Designing a small binder against an ester cyclase

The target in these notes is an ester cyclase from an Anaerolineae bacterium, possibly one domain of a longer protein. The binder is a single chain of 72 residues, mostly helical. Both sequences are given here, and numbering runs along each chain.

Target sequence: MSKQNKALIRRFYTELVNGRKIELADEMILENFDDHAARGTGLANFKTLYAAMLRIFPDIEAKIEDLIAEGDQVAARVEFTATQAGSFRGFQPANRKVTFSGMDIFRLKEGKIAERWAQRDFLGMLEKLGHVTRR

Starting binder sequence: MDDDDFDEFFDGDEDFYILIALLATRNPEQFSDSDVKEARKILERAKDNPFKNYLSIEELEELADKYEVVPR

Modelled complex:
Amino acid sequence: MSKQNKALIRRFYTELVNGRKIELADEMILENFDDHAARGTGLANFKTLYAAMLRIFPDIEAKIEDLIAEGDQVAARVEFTATQAGSFRGFQPANRKVTFSGMDIFRLKEGKIAERWAQRDFLGMLEKLGHVTRR
Amino acid sequence: MDDDDFDEFFDGDEDFYILIALLATRNPEQFSDSDVKEARKILERAKDNPFKNYLSIEELEELADKYEVVPR
């Protein structure tokens, strides 16, 4: 189970996200997916947010730094690299490539992603993009 | 039905949304009018449900004090 769960999460980042293979979402994510990091729920909502992410960060790539599985959960430590090419949270496109860290916890059910908790260092990203500065 | 506006910020995104809303309302000239209006709405809802944030509104205000929005 843990090896299969980790393999699915590796495919999520490498194929669905980095490979832009949104069609894989139907086989990788439950219809009633509970995304605690998002407004709304379900697979359809995931696809909407995925499209929005790519409009803002068209070159986004995820690099898995750590992947730890226990029971029905997988925790991922991820480095994202992206260029802000669209407006993000009201900040105009900076058109600069930056890296920022993220953490995800996934719960797997029936061989698919059933739940996600996520954190992203968006404040650090905004600082690196030059949108905000520490006093 | 309307309980999900604030609950949609639960689990880590809420602190960031509230922080950005604070920055937008403090620097309205750097944001669109619609973004500032939405920011005010977010802050008003956060007063009603501070229990759901990892940081209090006061702590988020202190954090916002440490940042300046860079002019366009």

All structures and binding changes below are computed by a model; none has been measured in an experiment.

The target site has three parts. One is a greasy surface formed by Leu49, Ala52, Met53, Ile56, Phe57, Phe88, Phe122, Leu123 and Leu126. Another is a set of arginines, notably Arg39, Arg55, Arg89, Arg134 and Arg135. The third is an exposed strand, residues 132 to 134, with backbone free to pair. The starting binder lays helix 1 along the greasy surface, places Phe31 against target Gly90 and Phe91, and runs its C-terminal strand beside the target's. Each design below changes the parent sequence, meaning the best one so far.

The first design carries the mutation phenylalanine 10 to aspartate. Phe10 sits in the N-terminal loop and has no steady contact with the target. The phenylalanine 10 to aspartate variant is predicted to bind about as strongly as the parent, which stays in place. In the model Asp10 forms salt bridges with target Arg39 and Arg89, and the binder shifts in its pose. The charge match is sensible, but the contacts do not explain why it brings no net gain.

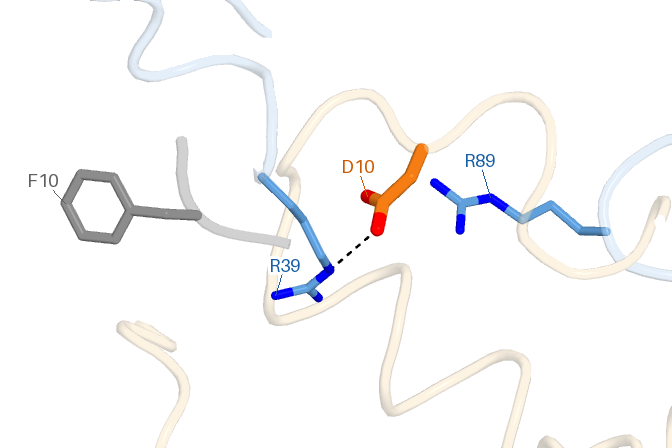
Phenylalanine 10 to aspartate near target Arg39 and Arg89, with the old side chain gray, the new one orange and the target's residues blue. Only one of the repeated predictions is pictured each time, with dashes for its possible hydrogen bonds; the text follows the consensus of the predictions, so the two can differ.

The next design combines glutamate 8 to glutamine, phenylalanine 9 to leucine and leucine 23 to alanine. Glu8 lies against target Arg39, Phe9 only grazes that arginine, and Leu23, in helix 1, just reaches Val132. Together these mutations are predicted to make binding far weaker, and the parent is kept. The model no longer places the binder reliably, so no new contacts can be read. Losing the charge at position 8 may contribute, but the three changes cannot be separated.

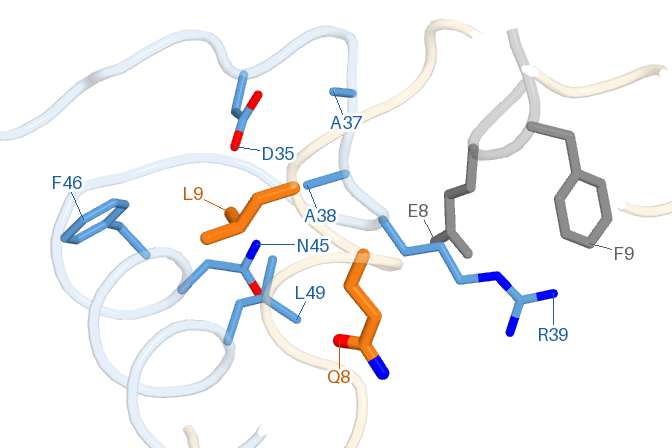
Glutamate 8 to glutamine and phenylalanine 9 to leucine, laid onto the earlier design's pose, near target Arg39 and Leu49.

Now take methionine 1 to serine, at the very start of the chain, where Met1 touches nothing steadily. The binder with this mutation is expected to bind the target about as avidly as the parent sequence, which remains unchanged. Ser1 makes no steady contact either, which probably explains the result.

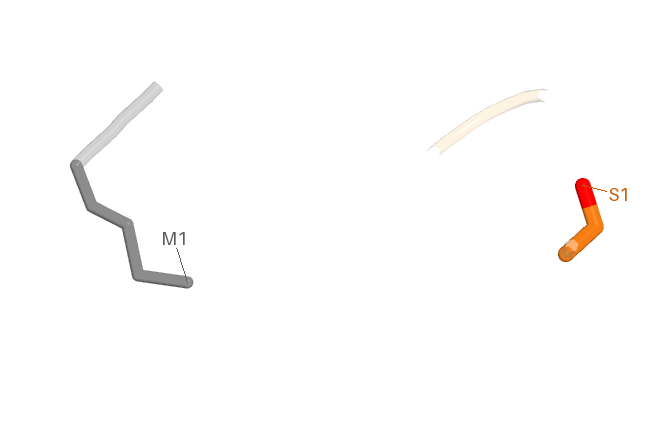
Methionine 1 to serine at the N-terminus, with no target residue close enough to be drawn.

The next design has phenylalanine 31 to histidine, lysine 66 to tryptophan and glutamate 68 to glutamine. Phe31 rests in a loop against target Gly90 and Phe91. Lys66, at the end of helix 3, pairs its backbone with Arg135. Glu68 pairs its backbone with Thr133 and lies against Arg135. This variant is predicted to bind far less strongly, so the parent stands. The backbone pairing at 66 and 68 survives, while His31 has only slight contact with Gly90 and Phe91. That lost contact is a plausible cause, though not an isolated one.

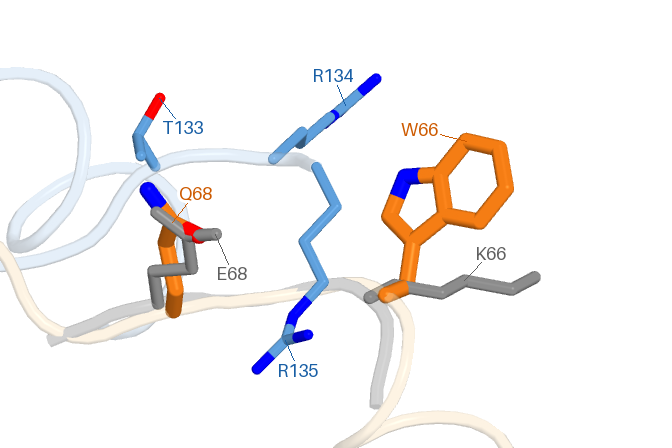
Lysine 66 to tryptophan and glutamate 68 to glutamine beside target Thr133, Arg134 and Arg135.

Position 31 is next changed alone, from phenylalanine to asparagine, against the same Gly90 and Phe91. The mutation is predicted to make binding far weaker, and the parent is retained. The model finds no dependable placement for the binder. A small polar side chain probably cannot replace an aromatic ring beside Phe91.

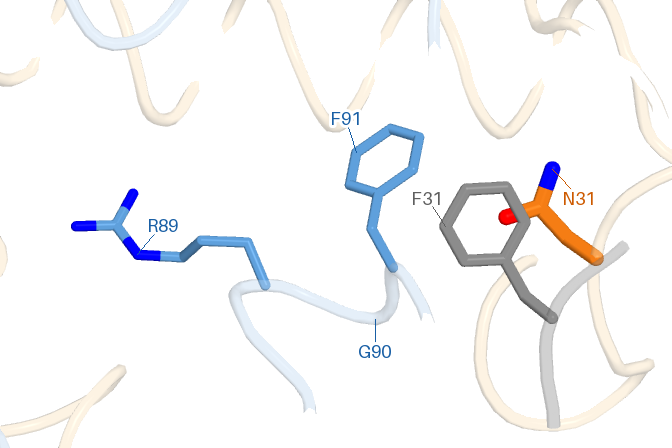
Phenylalanine 31 to asparagine near target Arg89, Gly90 and Phe91.

Valine 70 to histidine changes the C-terminal tail, where Val70 touches Gly130, His131, Val132 and Thr133 and pairs its backbone with His131. The binder with this mutation is expected to bind about as avidly as the parent sequence, which is kept. His70 keeps the backbone pairing and adds a hydrogen bond to Thr133, but no longer lies against Gly130 or Val132. The gain and loss may roughly cancel.

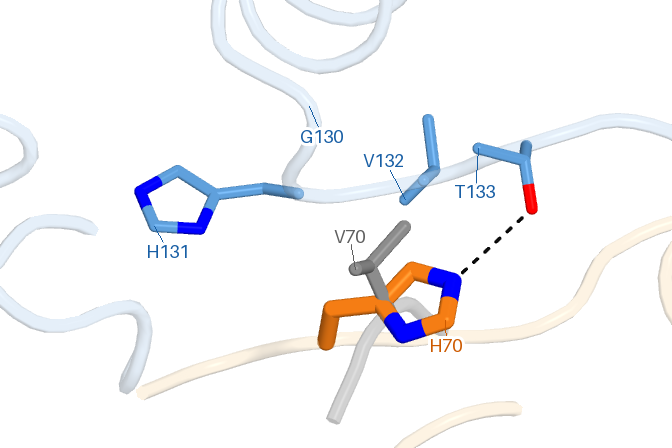
Valine 70 to histidine beside target Gly130, His131, Val132 and Thr133.

Three aromatic or bulky changes come together next: phenylalanine 9 to tryptophan, phenylalanine 16 to tyrosine and glutamate 68 to tryptophan. Phe9 barely meets Arg39; Phe16, in helix 1, covers Phe88, Arg89, Phe122, Leu123 and Leu126; Glu68 is as before. The triple variant is predicted to bind less strongly, and is not carried forward. Trp9 now reaches Leu49, Ala52, Met53, Phe57, Phe88 and Phe122, yet Tyr16 keeps only Phe122 and Leu123, and Ile20 loses Phe91. The added hydroxyl at 16 may suit this greasy surface poorly, but the mutations are not separated.

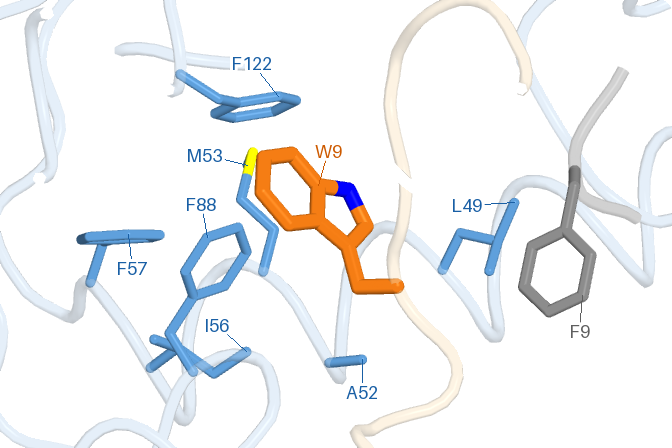
Phenylalanine 9 to tryptophan among target Leu49, Met53, Phe57, Phe88 and Phe122.

Aspartate 11 to arginine reverses a charge in the N-terminal loop, where Asp11 only brushes target His36. The mutation is predicted to make binding no different, and the parent is unchanged. Arg11 forms a salt bridge with Asp34 and lies against His36. The new charge pair is chemically reasonable; why it adds nothing is not clear from the contacts.

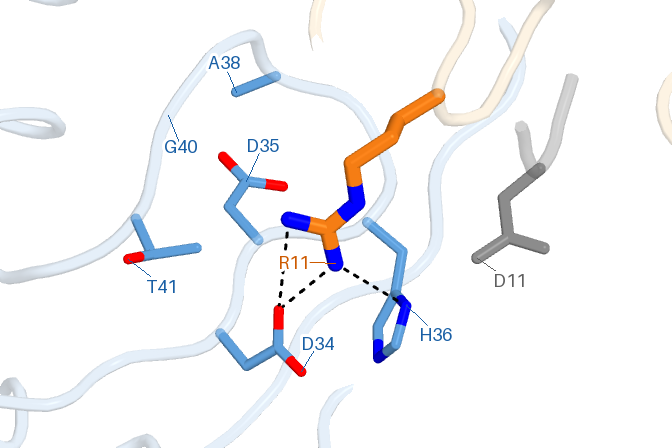
Aspartate 11 to arginine near target Asp34 and His36.

Phenylalanine 16 to alanine is joined by aspartate 35 to glutamate and aspartate 65 to glutamate. Phe16 covers the greasy patch described above, Asp35 in helix 2 just reaches Gly90, and Asp65 in helix 3 hydrogen-bonds to Arg135 through its backbone. This binder is expected to bind the target less avidly than the parent sequence, which stays. Ala16 barely reaches Phe122, while Glu35 rests on Gly90 and Glu65 keeps its backbone bond. The lost bulk at 16 is the likeliest cause, though untested alone.

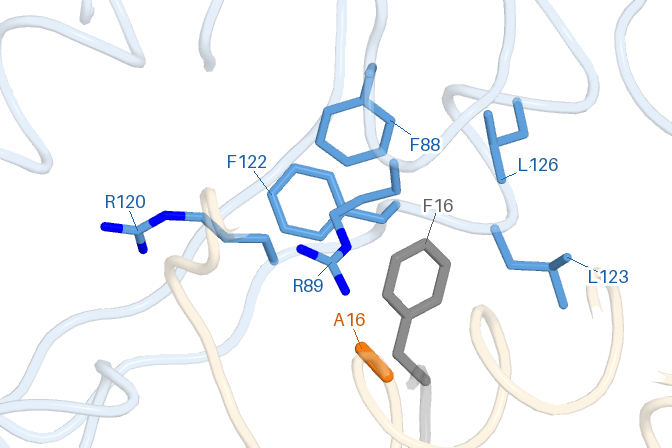
Phenylalanine 16 to alanine facing target Phe88, Phe122, Leu123 and Leu126.

Phenylalanine 9 to leucine now appears alone, starting from a Phe9 that only grazes Arg39. The variant is predicted to bind about as strongly as the parent, which is kept. Leu9 turns to Met53, Ile56, Phe57 and Phe88, and Glu8 settles on Ala52, but Tyr17 leaves Arg89. Better burial at 9 may be offset by that loss.

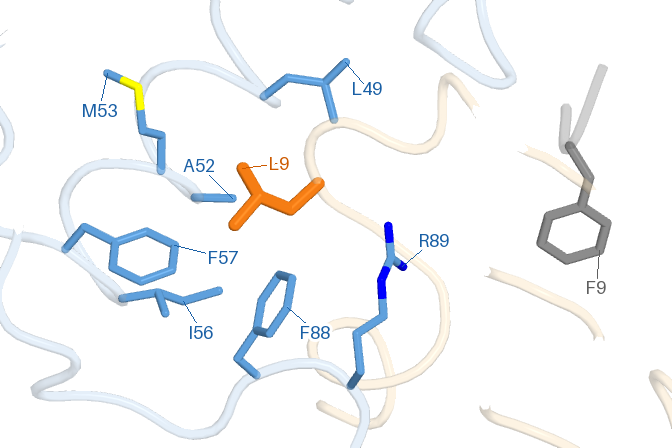
Phenylalanine 9 to leucine near target Met53, Ile56, Phe57 and Phe88.

The next design combines aspartate 7 to serine, phenylalanine 10 to aspartate and tyrosine 17 to asparagine. Asp7 and Phe10, both in the loop, have no steady contact, while Tyr17 in helix 1 lies on Arg89. Together these mutations are predicted to make binding stronger, and all three are carried forward. Asp10 forms a salt bridge with Arg39, Asn17 hydrogen-bonds to Arg89, Ser7 grazes Arg89, and Phe6 lies on that arginine too. Polar partners for the arginines may help, but credit belongs to the set: aspartate 10 alone gives no clear gain.

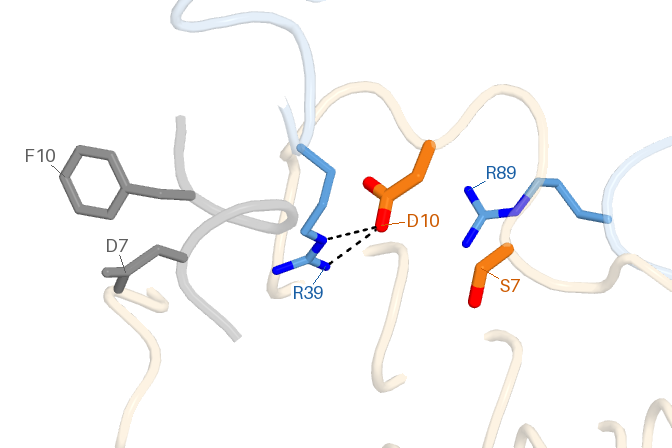
Aspartate 7 to serine and phenylalanine 10 to aspartate near target Arg39 and Arg89.

On this new parent, arginine 72 to glutamine changes the last residue, where Arg72 rests on target Gln92. The binder with this mutation is expected to bind about as avidly as the parent sequence, which stays. Gln72 remains on Gln92, bonds to its backbone and also touches Phe91. One polar side chain probably replaces another here at little cost.

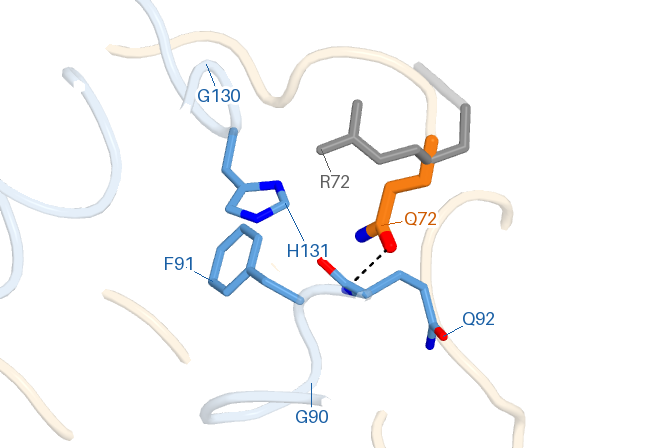
Arginine 72 to glutamine near target Phe91 and Gln92.

Aspartate 3 to phenylalanine, phenylalanine 9 to arginine and arginine 72 to glutamine are tried together. Asp3 touches nothing steadily, Phe9 now sits among Met53, Phe57, Phe88 and Phe122, and Arg72 is on Gln92. The variant is predicted to bind less strongly, and the parent is kept. Phe3 reaches Arg89, but Arg9 leaves the greasy pocket for Asp34 and His36, and Glu8 loses its salt bridge with Arg55. A charged side chain likely fits that pocket badly, though the mutations come as a group.

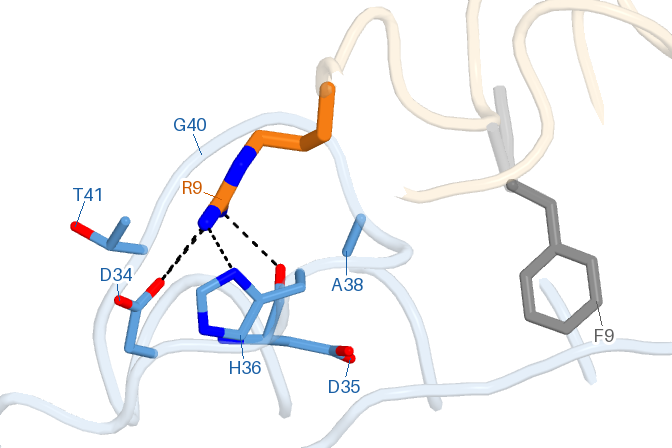
Phenylalanine 9 to arginine near target Asp34, Asp35 and His36.

Phenylalanine 31 to aspartate returns to the loop residue resting on Gly90 and Phe91. The mutation is predicted to make binding far weaker, so the parent remains. The binder again has no reliable placement. A negative charge probably cannot stand in for a greasy ring beside Phe91.

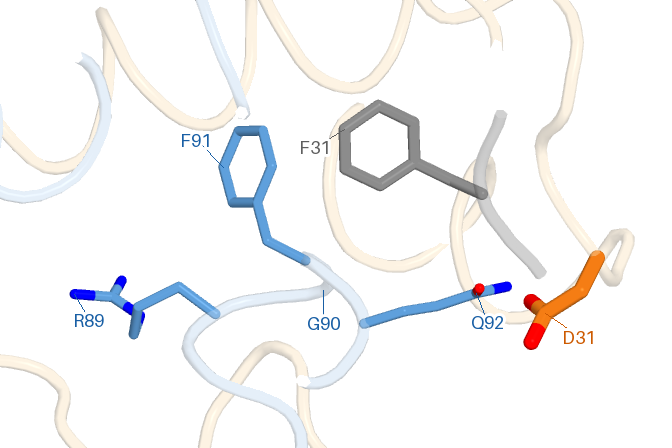
Phenylalanine 31 to aspartate, laid onto the earlier design's pose, near target Gly90, Phe91 and Gln92.

Next come methionine 1 to serine, aspartate 3 to phenylalanine and lysine 66 to serine. Met1 and Asp3 have no steady contact; Lys66 lies close to Arg134, a like charge, and pairs its backbone with Arg135. This binder is expected to bind about as avidly as the parent sequence, which is unchanged. Ser1 and Phe3 still touch nothing steadily, and Ser66 keeps the backbone pairing, which may be the part of position 66 that matters.

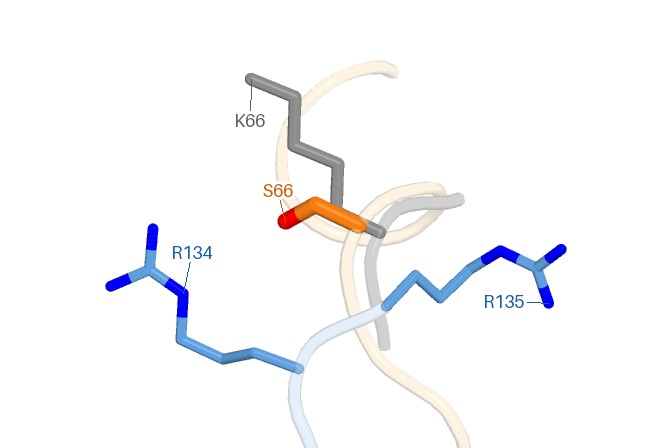
Lysine 66 to serine beside target Arg134 and Arg135.

Phenylalanine 9 to leucine is tried again, now from a Phe9 already lying on Met53, Phe57, Phe88 and Phe122. The variant is predicted to bind more strongly, and leucine 9 joins the parent. Leu9 touches Leu49, Ala52, Ile56 and Phe88, and Arg72 gains a hydrogen bond to Gln92. The smaller greasy side chain may fit better in this setting, whereas the same mutation on the starting sequence makes no clear difference.

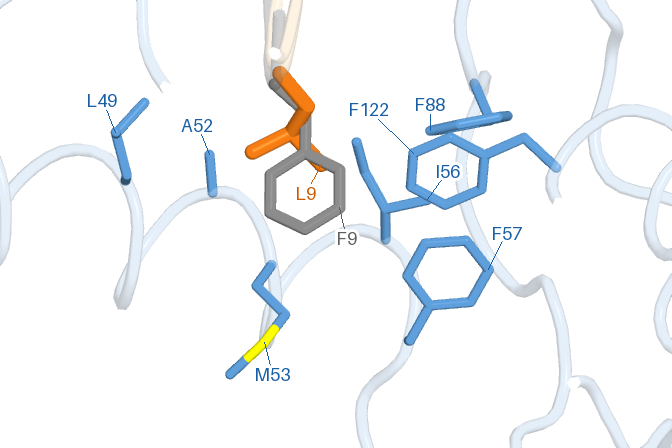
Phenylalanine 9 to leucine among target Leu49, Ala52, Ile56 and Phe88.

Phenylalanine 31 to histidine is now made alone, again at the contact with Gly90 and Phe91. The mutation is predicted to make binding weaker, and the parent stays. His31 keeps both neighbors and adds a hydrogen bond to the backbone of Gly90, but Arg72 loses its bond to Gln92. The more polar ring is probably a poorer match for Phe91.

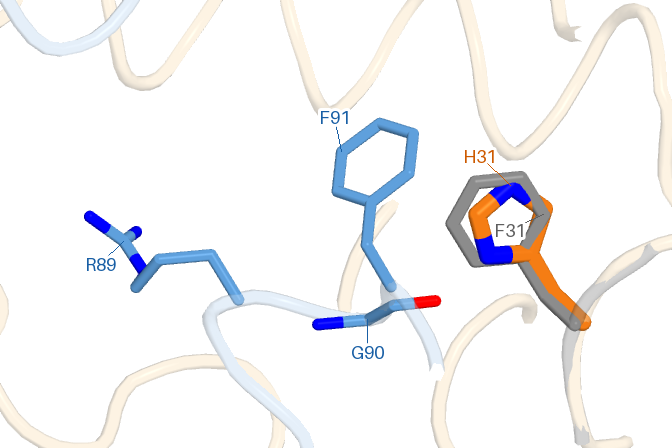
Phenylalanine 31 to histidine near target Arg89, Gly90 and Phe91.

Lysine 66 to serine is also made alone, where Lys66 pairs its backbone with Arg135. The binder with this mutation is expected to bind about as avidly as the parent sequence, which is kept. Ser66 holds that pairing and adds a hydrogen bond to Arg134, so the lysine side chain is probably dispensable.

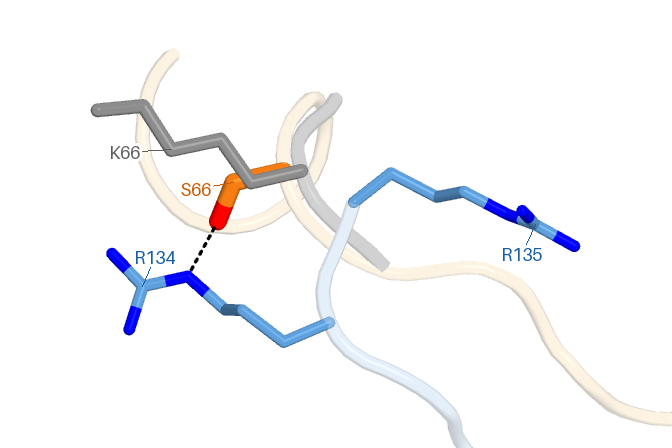
Lysine 66 to serine beside target Arg134 and Arg135.

The best design is therefore the starting binder with serine 7, leucine 9, aspartate 10 and asparagine 17. Its predicted binding is far stronger than the start's.

Final binder sequence: MDDDDFSELDDGDEDFNILIALLATRNPEQFSDSDVKEARKILERAKDNPFKNYLSIEELEELADKYEVVPR

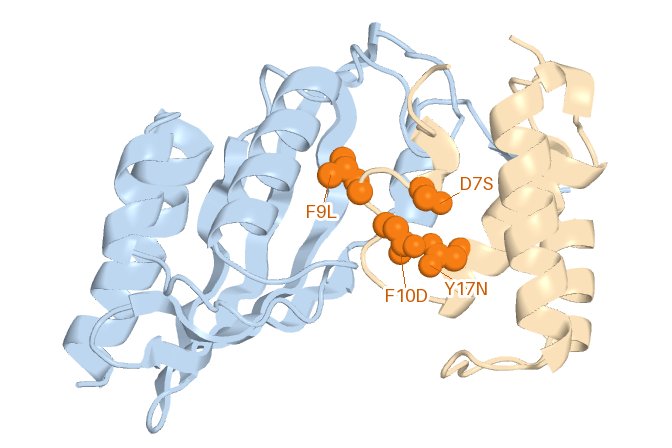
The whole final complex, target pale blue and binder pale orange, with the side chains that differ from the start as orange spheres.

What does this target want from a binder? The predictions favor an aromatic, greasy side chain at position 31, against target Gly90 and Phe91; asparagine, aspartate and histidine all fall short there. They favor a greasy residue at position 9, with leucine best once the loop is well placed, and arginine is a doubtful choice. At position 16 a large greasy side chain looks wise, since designs with tyrosine or alanine fare worse, though never with that change alone.

Around Arg39, Arg55 and Arg89, acidic or polar residues suit the chemistry: glutamate 8, aspartate 10 and asparagine 17 all find partners there. The support for 10 and 17 comes from a combined design, and a new salt bridge by itself does not guarantee a gain. Along the target's edge strand, the backbone pairing of residues 66, 68 and 70 is worth keeping. Side chains at 66, 70 and 72 tolerate the single changes tried, while position 68 is never tested alone. Positions without steady contact, such as 1, offer little to gain. The main things to avoid are polar replacements at 31 and, more tentatively, charge at 9 or lost bulk at 16.